Q: How does a binder cover a patch of proline and phenylalanine rings while accommodating the glutamates around it? That is the problem at this largely helical site on pyrroline-5-carboxylate reductase.

The target sequence is MKLGFIGAGNMGGAILRGYLSSGKIQPDDVFVCGRNMEKLEKLCHELEVHGCRTITELMEACDVILLGVKPNMFPEIMPQVAEKYEKNKVLVSMAAGITIENISEFVGPDAKIIRVMPNTPAMVKEAMTSVSRNANVEDECFSQVFDIFQSIGRAEEVDEQLIHCVIGVSGSSPAYTYMYIDALAEAAVHNGMDKEQAVIFAAQSVLGAAKMVLETGVDPVQLRINVCSPGGTTIEAVNTLQEKGFTELVQSGFQAAVEKSKRMSE

The starting nanobody is QVQLQESGGGLVQPGGSLRLSCIASGRISSDALMGWFRQVPGKERTFVSGILWGSGTTYYVNSVKGRFTISRDRAKNTVYLQMNSLKPEDTAVYYCAAIEWPNFRRYWGQGTQVTVSS

Folding the sequences together gives this model.
């Protein structure tokens, strides 16, 4: 497999580094192009991957092409991709607001297109990535691309129609989680704990709770109940959070992200 | 917001020529891609040729390269597609499009029929 990156910013770079570190692809099979030649040369030297001067050069060399540019670049890059697209190539897009159909209008109705929505914990190999394909992508081809995103965390196939929901639940939720960690840490500081230590305690507790959900498969509500002994300290905190509207507050933040995502696609 | 109006379609024999025009109402961003897409009945609309509004850089799909020429007149807010050496497979409805930043907004014309037949 010859893998090409059109754009390797923060997210594209995290995917590239994560997949290379897995050992499942050799640097000699990886190709990158970008607008800033100085940054491109430094990246390619560091990772021992091939730099391409043009999108045309990259398209000619690669079987799987990751479109790692921001949405505003698509009017400039998609015509160049279309000039060199062939049915044996797979396009992988992570651009917000750009649908599989938008891309197929440039490269044709028979094109193999996968749309992904990773999140920023990819930088520590703990991403949650949604992966959506069109009907032209067969299982073997899909599995090749899916494996790339498994190298940076978890991946799940979803219908493209769910992309706005994915943004609300995993795309934006690292930010909600950082707010929660900070709130716990600041409360601990107010009660005499050192700030740096408070952040470690809060962050590790969040990590452990999430890991309990994923590894046990137990409903989060049941896990919450399981840590609440009668008359204990935990039930007092849970009751207070529920009375102050924790659930409604979180859902309101989720919905704001969803509505923004829908507006970006209009 | 941009409204687009195509003209210049018609019936032509194989080997003939047509010139399509697309007039835009409203301001077109210098970053925009202006271009032509075509649609055969029962199939999806697909890219034919485009021009970056600011730089004038042009693009063509392989099936039309060398036969079609896209150009623009910024003063008239107009994009042209000169179609030479027309073939029966070029028969389609041709749509003018403007694709702009931000948010990859796309504006379409109503389409103009091109028919290549003996």
């Amino acid at each position: 497999m010859k893998l090409g990156f059109i754009g390797a910013g923060n997210m594209g770079g995290a995917i590239l580094r994560g997949y290379l570190s897995s050992g499942k692809i050799q640097p000699d099979d990886v190709f990158v192009c970008g607008r800033n030649m100085e940054k491109l040369e430094k990246l390619c030297h560091e990772l021992e991957v091939h730099g391409c001067r043009t999108i045309t050069e990259l398209m000619e060399a690669c079987d799987v092409i990751l479109l790692g540019v921001k949405p505003n670049m698509f009017p400039e890059i998609m015509p160049q991709v279309a000039e060199k697209y062939e049915k044996n190539k797979v396009l992988v897009s992570m651009a917000a607001g750009i649908t599989i159909e938008n891309i197929s209008e440039f490269v044709g109705p028979d094109a193999k297109i996968i749309r992904v929505m990773p999140n920023t914990p990819a930088m520590v190999k703990e991403a949650m990535t949604s992966v959506s394909r069109n009907a032209n992508v067969e299982d073997e081809c899909f599995s090749q691309v899916f494996d790339i995103f498994q190298s940076i965390g978890r991946a799940e196939e979803v219908d493209e129609q769910l992309i706005h929901c994915v943004i609300g639940v995993s795309g934006s939720s690292p930010a909600y989680t950082y707010m929660y960690i900070d709130a716990l840490a600041e409360a601990a500081v107010h009660n005499g704990m050192d700030k740096e230590q408070a952040v470690i305690f809060a962050a590790q507790s969040v990590l452990g709770a999430a890991k309990m959900v994923l590894e046990t498969g137990v409903d989060p509500v049941q896990l919450r109940i399981n840590v609440c002994s009668p008359g204990g300290t935990t039930i007092e905190a849970v009751n207070t959070l529920q009375e102050k509207g924790f659930t409604e507050l979180v859902q309101s933040g989720f919905q704001a992200a969803v509505e923004k995502s829908k507006r970006m696609s209009e | 917001q941009v409204q687009l109006q195509e003209s210049g379609g018609g019936l032509v024999q194989p080997g003939g020529s047509l010139r399509l025009s697309c007039i835009a109402s409203g301001r077109i961003s210098s970053d925009a891609l202006m271009g032509w897409f075509r649609q055969v009945p029962g199939k999806e609309r697909t890219f034919v040729s485009g021009i970056l509004w600011g730089s004038g850089t042009t693009y063509y799909v392989n099936s039309v390269k060398g036969r079609f020429t896209i150009s623009r007149d910024r003063a008239k807010n107009t994009v042209y597609l000169q179609m030479n050496s027309l073939k029966p497979e070029d028969t389609a409805v041709y749509y003018c499009a403007a694709i702009e930043w931000p948010n990859f907004r796309r504006y379409w014309g109503q389409g103009t029929q091109v028919t290549v037949s003996s």

A: All structures and binding effects here are computed, with no experimental test behind them. Numbering runs sequentially along each chain, without an antibody scheme.

Q: The first step is D31N in CDR1, where the aspartate only grazes target P75. What happens?

A: Predicted affinity rises, and D31N enters the working design. The asparagine has no lasting contact with the target, so contacts don't explain the gain.

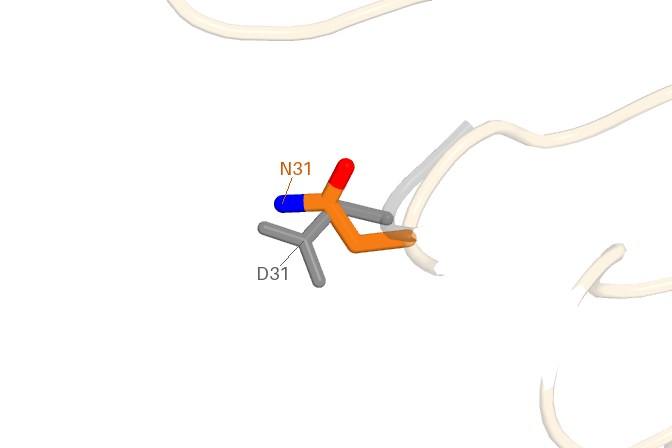
D31N has no target residue near enough to draw; close-ups show the old side chain gray, the new orange and target residues blue. Here and below, any dashes link polar atoms that lie close in one sampled model; only those that persist from model to model count as bonds in the text.

Q: And T58P in CDR2, where threonine brushes target E83?

A: The prediction is about level, so threonine stays. Proline finds no steady partner. Elsewhere, binder W101 gains target F74 and I98, while binder F104 loses target P75.

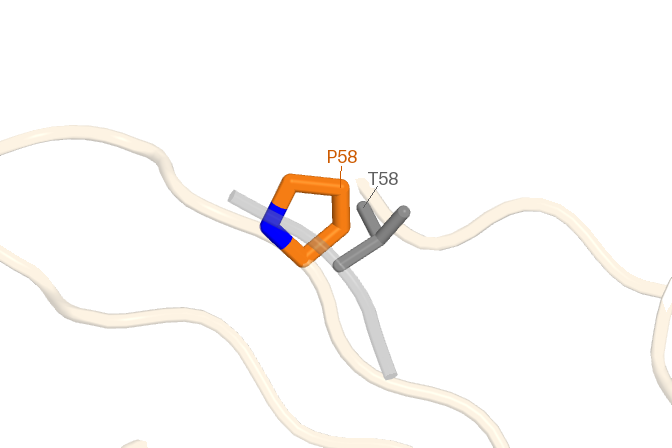
T58P, with no target residue close enough to show.

Q: In CDR3, R106 forms a salt bridge with target E105. What about R106W?

A: It comes out behind in the prediction and is dropped. Tryptophan lies against target N102, E105 and F106, and binder W108 also reaches that glutamate. The added packing apparently cannot replace arginine's charge or hydrogen bonding.

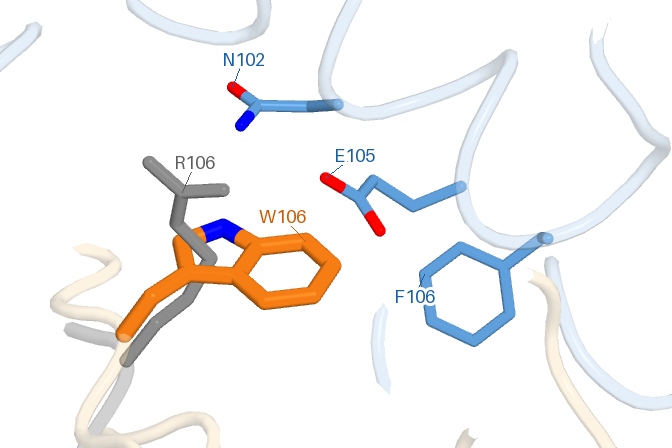
R106W beside target N102, E105 and F106.

Q: F104, also in CDR3, nestles against target F74, P75, I98 and N102. What does F104Y do?

A: The modelled interaction gets weaker, so phenylalanine remains. Tyrosine keeps target N102 and hydrogen-bonds to its backbone, but leaves the nonpolar partners. The hydroxyl probably suits that greasy patch poorly. New contacts from binder K65 to target E83 and binder W101 to target F74 don't compensate.

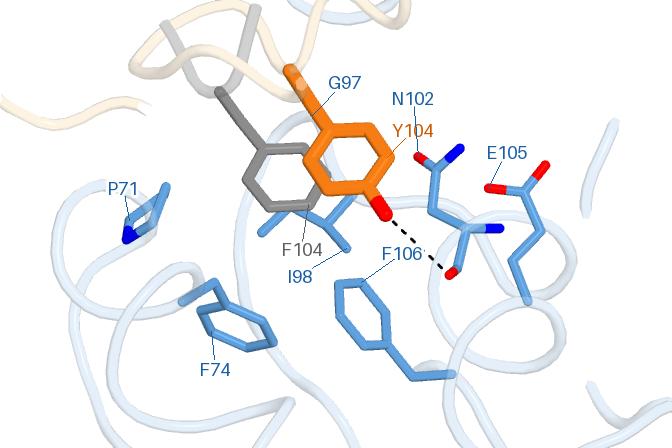
F104Y with target residues including F74, I98 and N102.

Q: CDR2's Y59 rests on target P79, Q80 and E83. How does Y59K fare?

A: It is far less likely to bind, by the model, and is discarded. No reliable bound arrangement emerges, so contacts offer no explanation. A nearby glutamate evidently doesn't guarantee lysine a welcome.

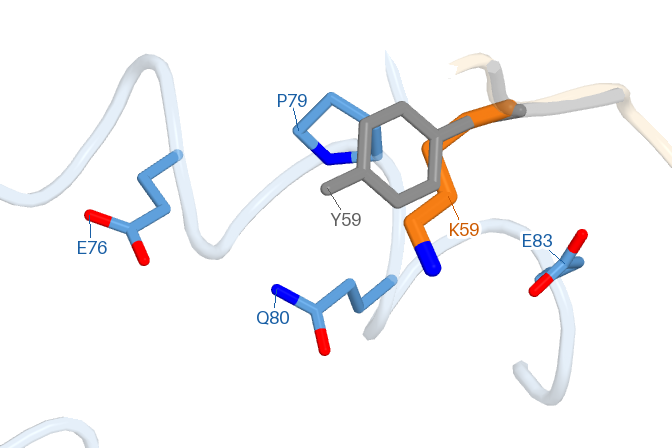
Y59K near target E76, P79, Q80 and E83.

Q: What about W101P, replacing a CDR3 tryptophan that leans on target N72?

A: Predicted affinity rises sharply, and the working design becomes D31N/W101P. Proline meets target N72 and P75, while binder F104 adds target F106. The small, rigid ring may shape the loop so that its phenylalanine seats better.

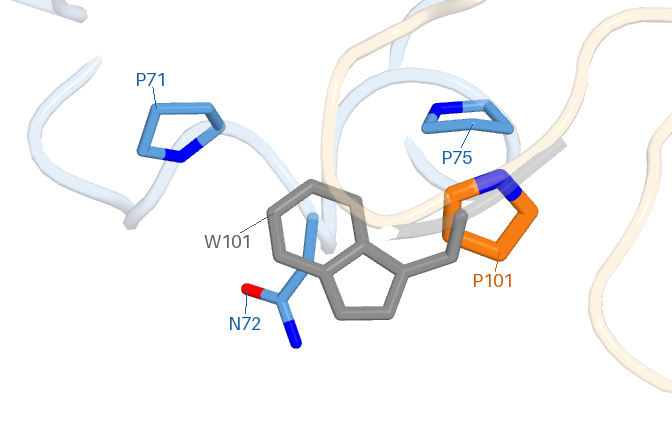
W101P alongside target P71, N72 and P75.

Q: L33 in CDR1 sits against target P75, P79 and F106. What follows from L33Y?

A: The modelled interaction gets much weaker, and leucine is retained. The nanobody's placement becomes uncertain. Possibly tyrosine is too long or too polar for the space among those three rings.

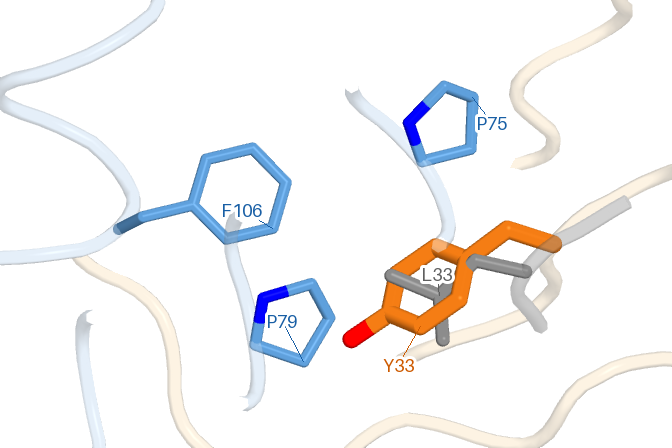
L33Y with target P75, P79 and F106.

Q: Binder F104 now touches target F74, P75, I98, N102 and F106. And F104D?

A: That mutation is expected to reduce affinity greatly and is left out. There is no dependable structure to inspect, but burying a charge in a nonpolar patch is probably costly. As with tyrosine, polarity seems unwelcome.

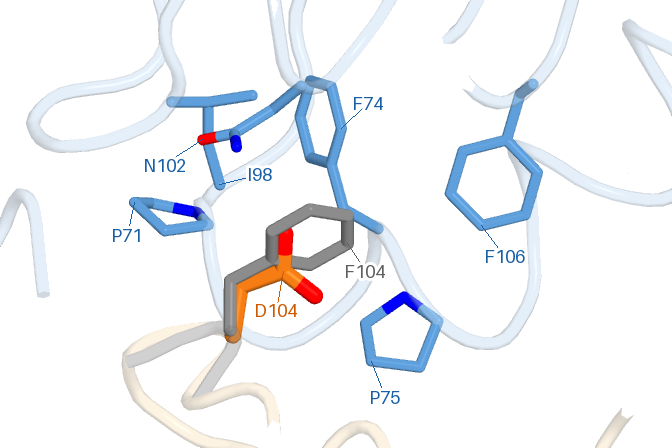
F104D among target residues including F74, P75, I98 and F106.

Q: How does R106I go, at the binder arginine paired with target E105?

A: It comes out far behind in the prediction, so arginine stays. Isoleucine only skims target N102 and E105, although binder R45 now forms a salt bridge with that glutamate and binder W108 contacts it. Both replacements remove the charge, and isoleucine may suffer more because it also lacks tryptophan's packing.

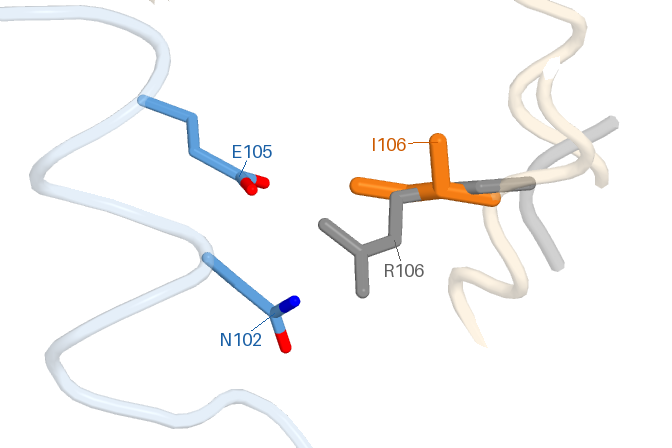
R106I next to target N102 and E105.

Q: In CDR3, P102 shares a backbone-to-backbone hydrogen bond with target N72. What does P102M bring?

A: It is expected to enhance affinity, making the working design D31N/W101P/P102M. Methionine has no persistent target contact, but framework R45 gains a salt bridge to target E105. The benefit may be indirect, perhaps from freeing the loop's backbone.

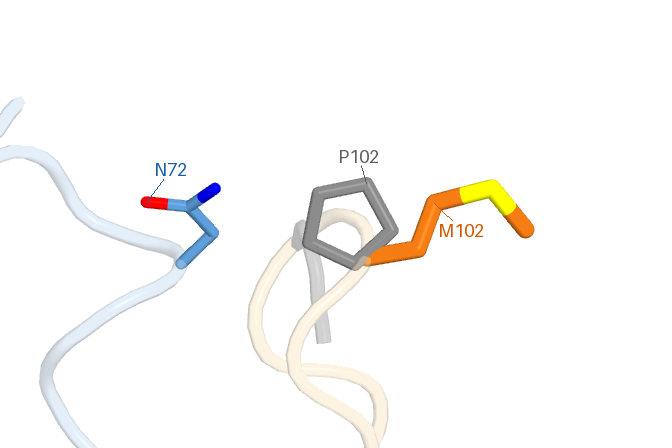
P102M shown with target N72.

Q: I99A shortens a CDR3 side chain lying on target P75 and F106. What is the result?

A: Predicted affinity falls steeply, and isoleucine is kept. Alanine still touches target P75 but no longer reaches F106, which probably leaves a gap in the hydrophobic center.

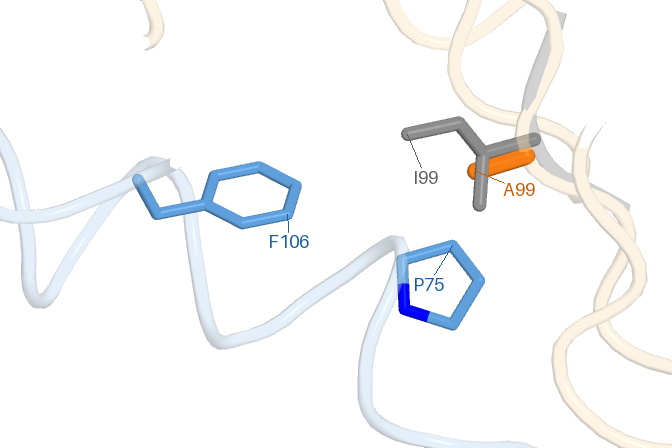
I99A beside target P75 and F106.

Q: CDR2's L52 lies against target E76. What about L52Q?

A: The modelled interaction is essentially unchanged, and the working design keeps leucine. Glutamine hydrogen-bonds to the backbone of target P75 instead, plausibly an even trade for the lost packing.

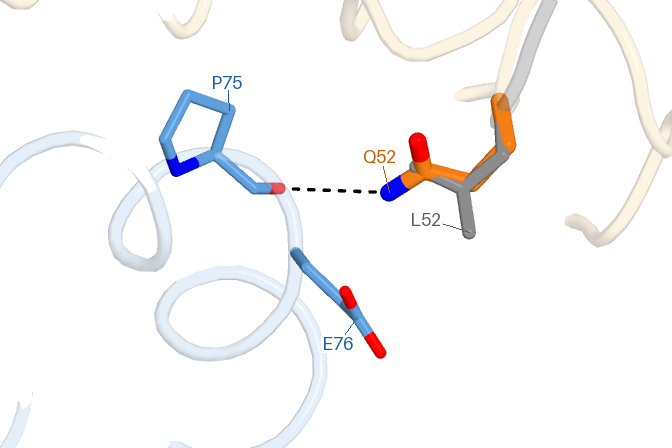
L52Q near target P75 and E76.

Q: And E100P, at a CDR3 glutamate that scarcely reaches target P75?

A: The model makes it less likely to bind, so it is set aside. Proline's contact is just as marginal, and the bridge from binder R45 to target E105 disappears. A second consecutive proline may constrain the loop unfavorably.

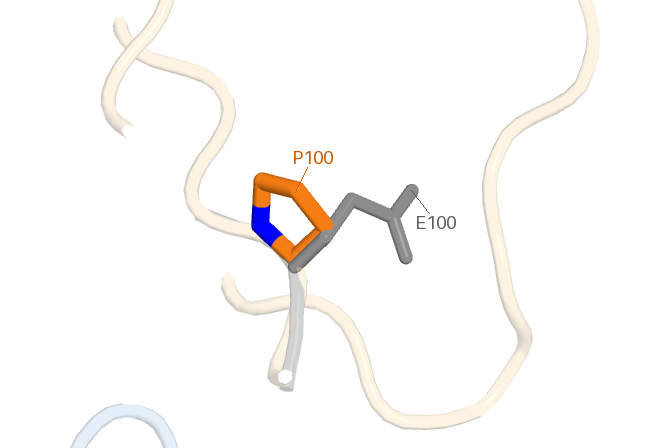
E100P, with no target residue within drawing distance.

Q: This step repeats T58P on the current working design, where the threonine still grazes target E83. What happens now?

A: Predicted affinity again holds about steady, and the mutation isn't adopted. Proline brushes the same glutamate, suggesting that this position contributes little in either background.

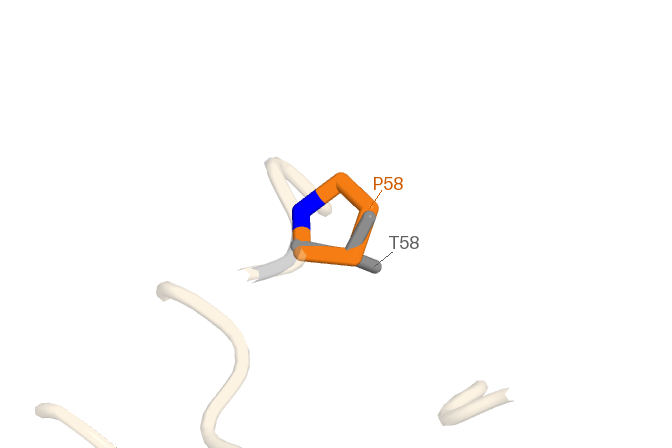
T58P again, with no target residue near enough to appear.

Q: What does Y59A do to the binder tyrosine covering target P79, Q80 and E83?

A: It comes out roughly even in the prediction, so tyrosine stays. Alanine retains only target P79. Binder Y60 loses its backbone hydrogen bond to target E83, while binder K65 gains a salt bridge there, perhaps compensating. Since the ring is dispensable, the setback with Y59K probably stems from lysine itself.

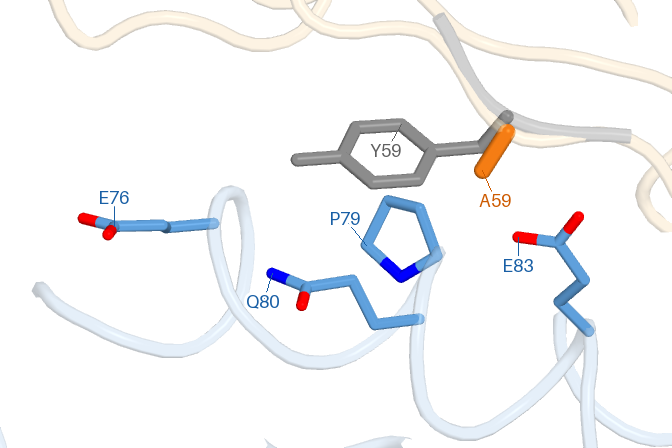
Y59A with target E76, P79, Q80 and E83.

Q: Which design is best overall?

A: D31N/W101P/P102M, which has a confidently modelled interface and comes out far ahead of the start in the prediction.

Its sequence is QVQLQESGGGLVQPGGSLRLSCIASGRISSNALMGWFRQVPGKERTFVSGILWGSGTTYYVNSVKGRFTISRDRAKNTVYLQMNSLKPEDTAVYYCAAIEPMNFRRYWGQGTQVTVSS

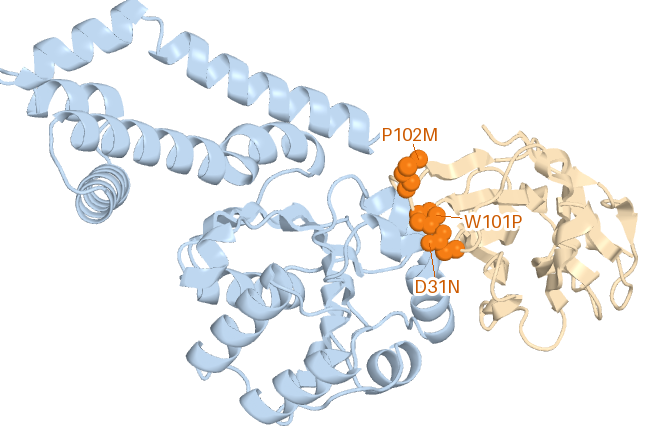
The final complex, with the target pale blue, the binder pale orange and the D31N/W101P/P102M side chains as orange spheres.

Q: So what does this target want from a binder?

A: The predictions favor a nonpolar center, with binder L33, I99 and F104 together covering target F74, P75, P79, I98 and F106. Framework F37 and F47 also touch this patch, though no mutation tests them.

Near target E105, they favor arginine at binder position 106 over hydrophobic replacements. Its partner can vary: in the final model it hydrogen-bonds to the backbone of target E266, while binder R45 pairs with target E105.

Elsewhere on the binder, they prefer proline at 101, methionine over proline at 102 and asparagine at 31, the latter two without steady target contacts. Positions 52 and 58 tolerate the changes tried. The things to avoid are polar groups at 104, tyrosine's bulk at 33, a short side chain at 99, lysine at 59 and proline at 100.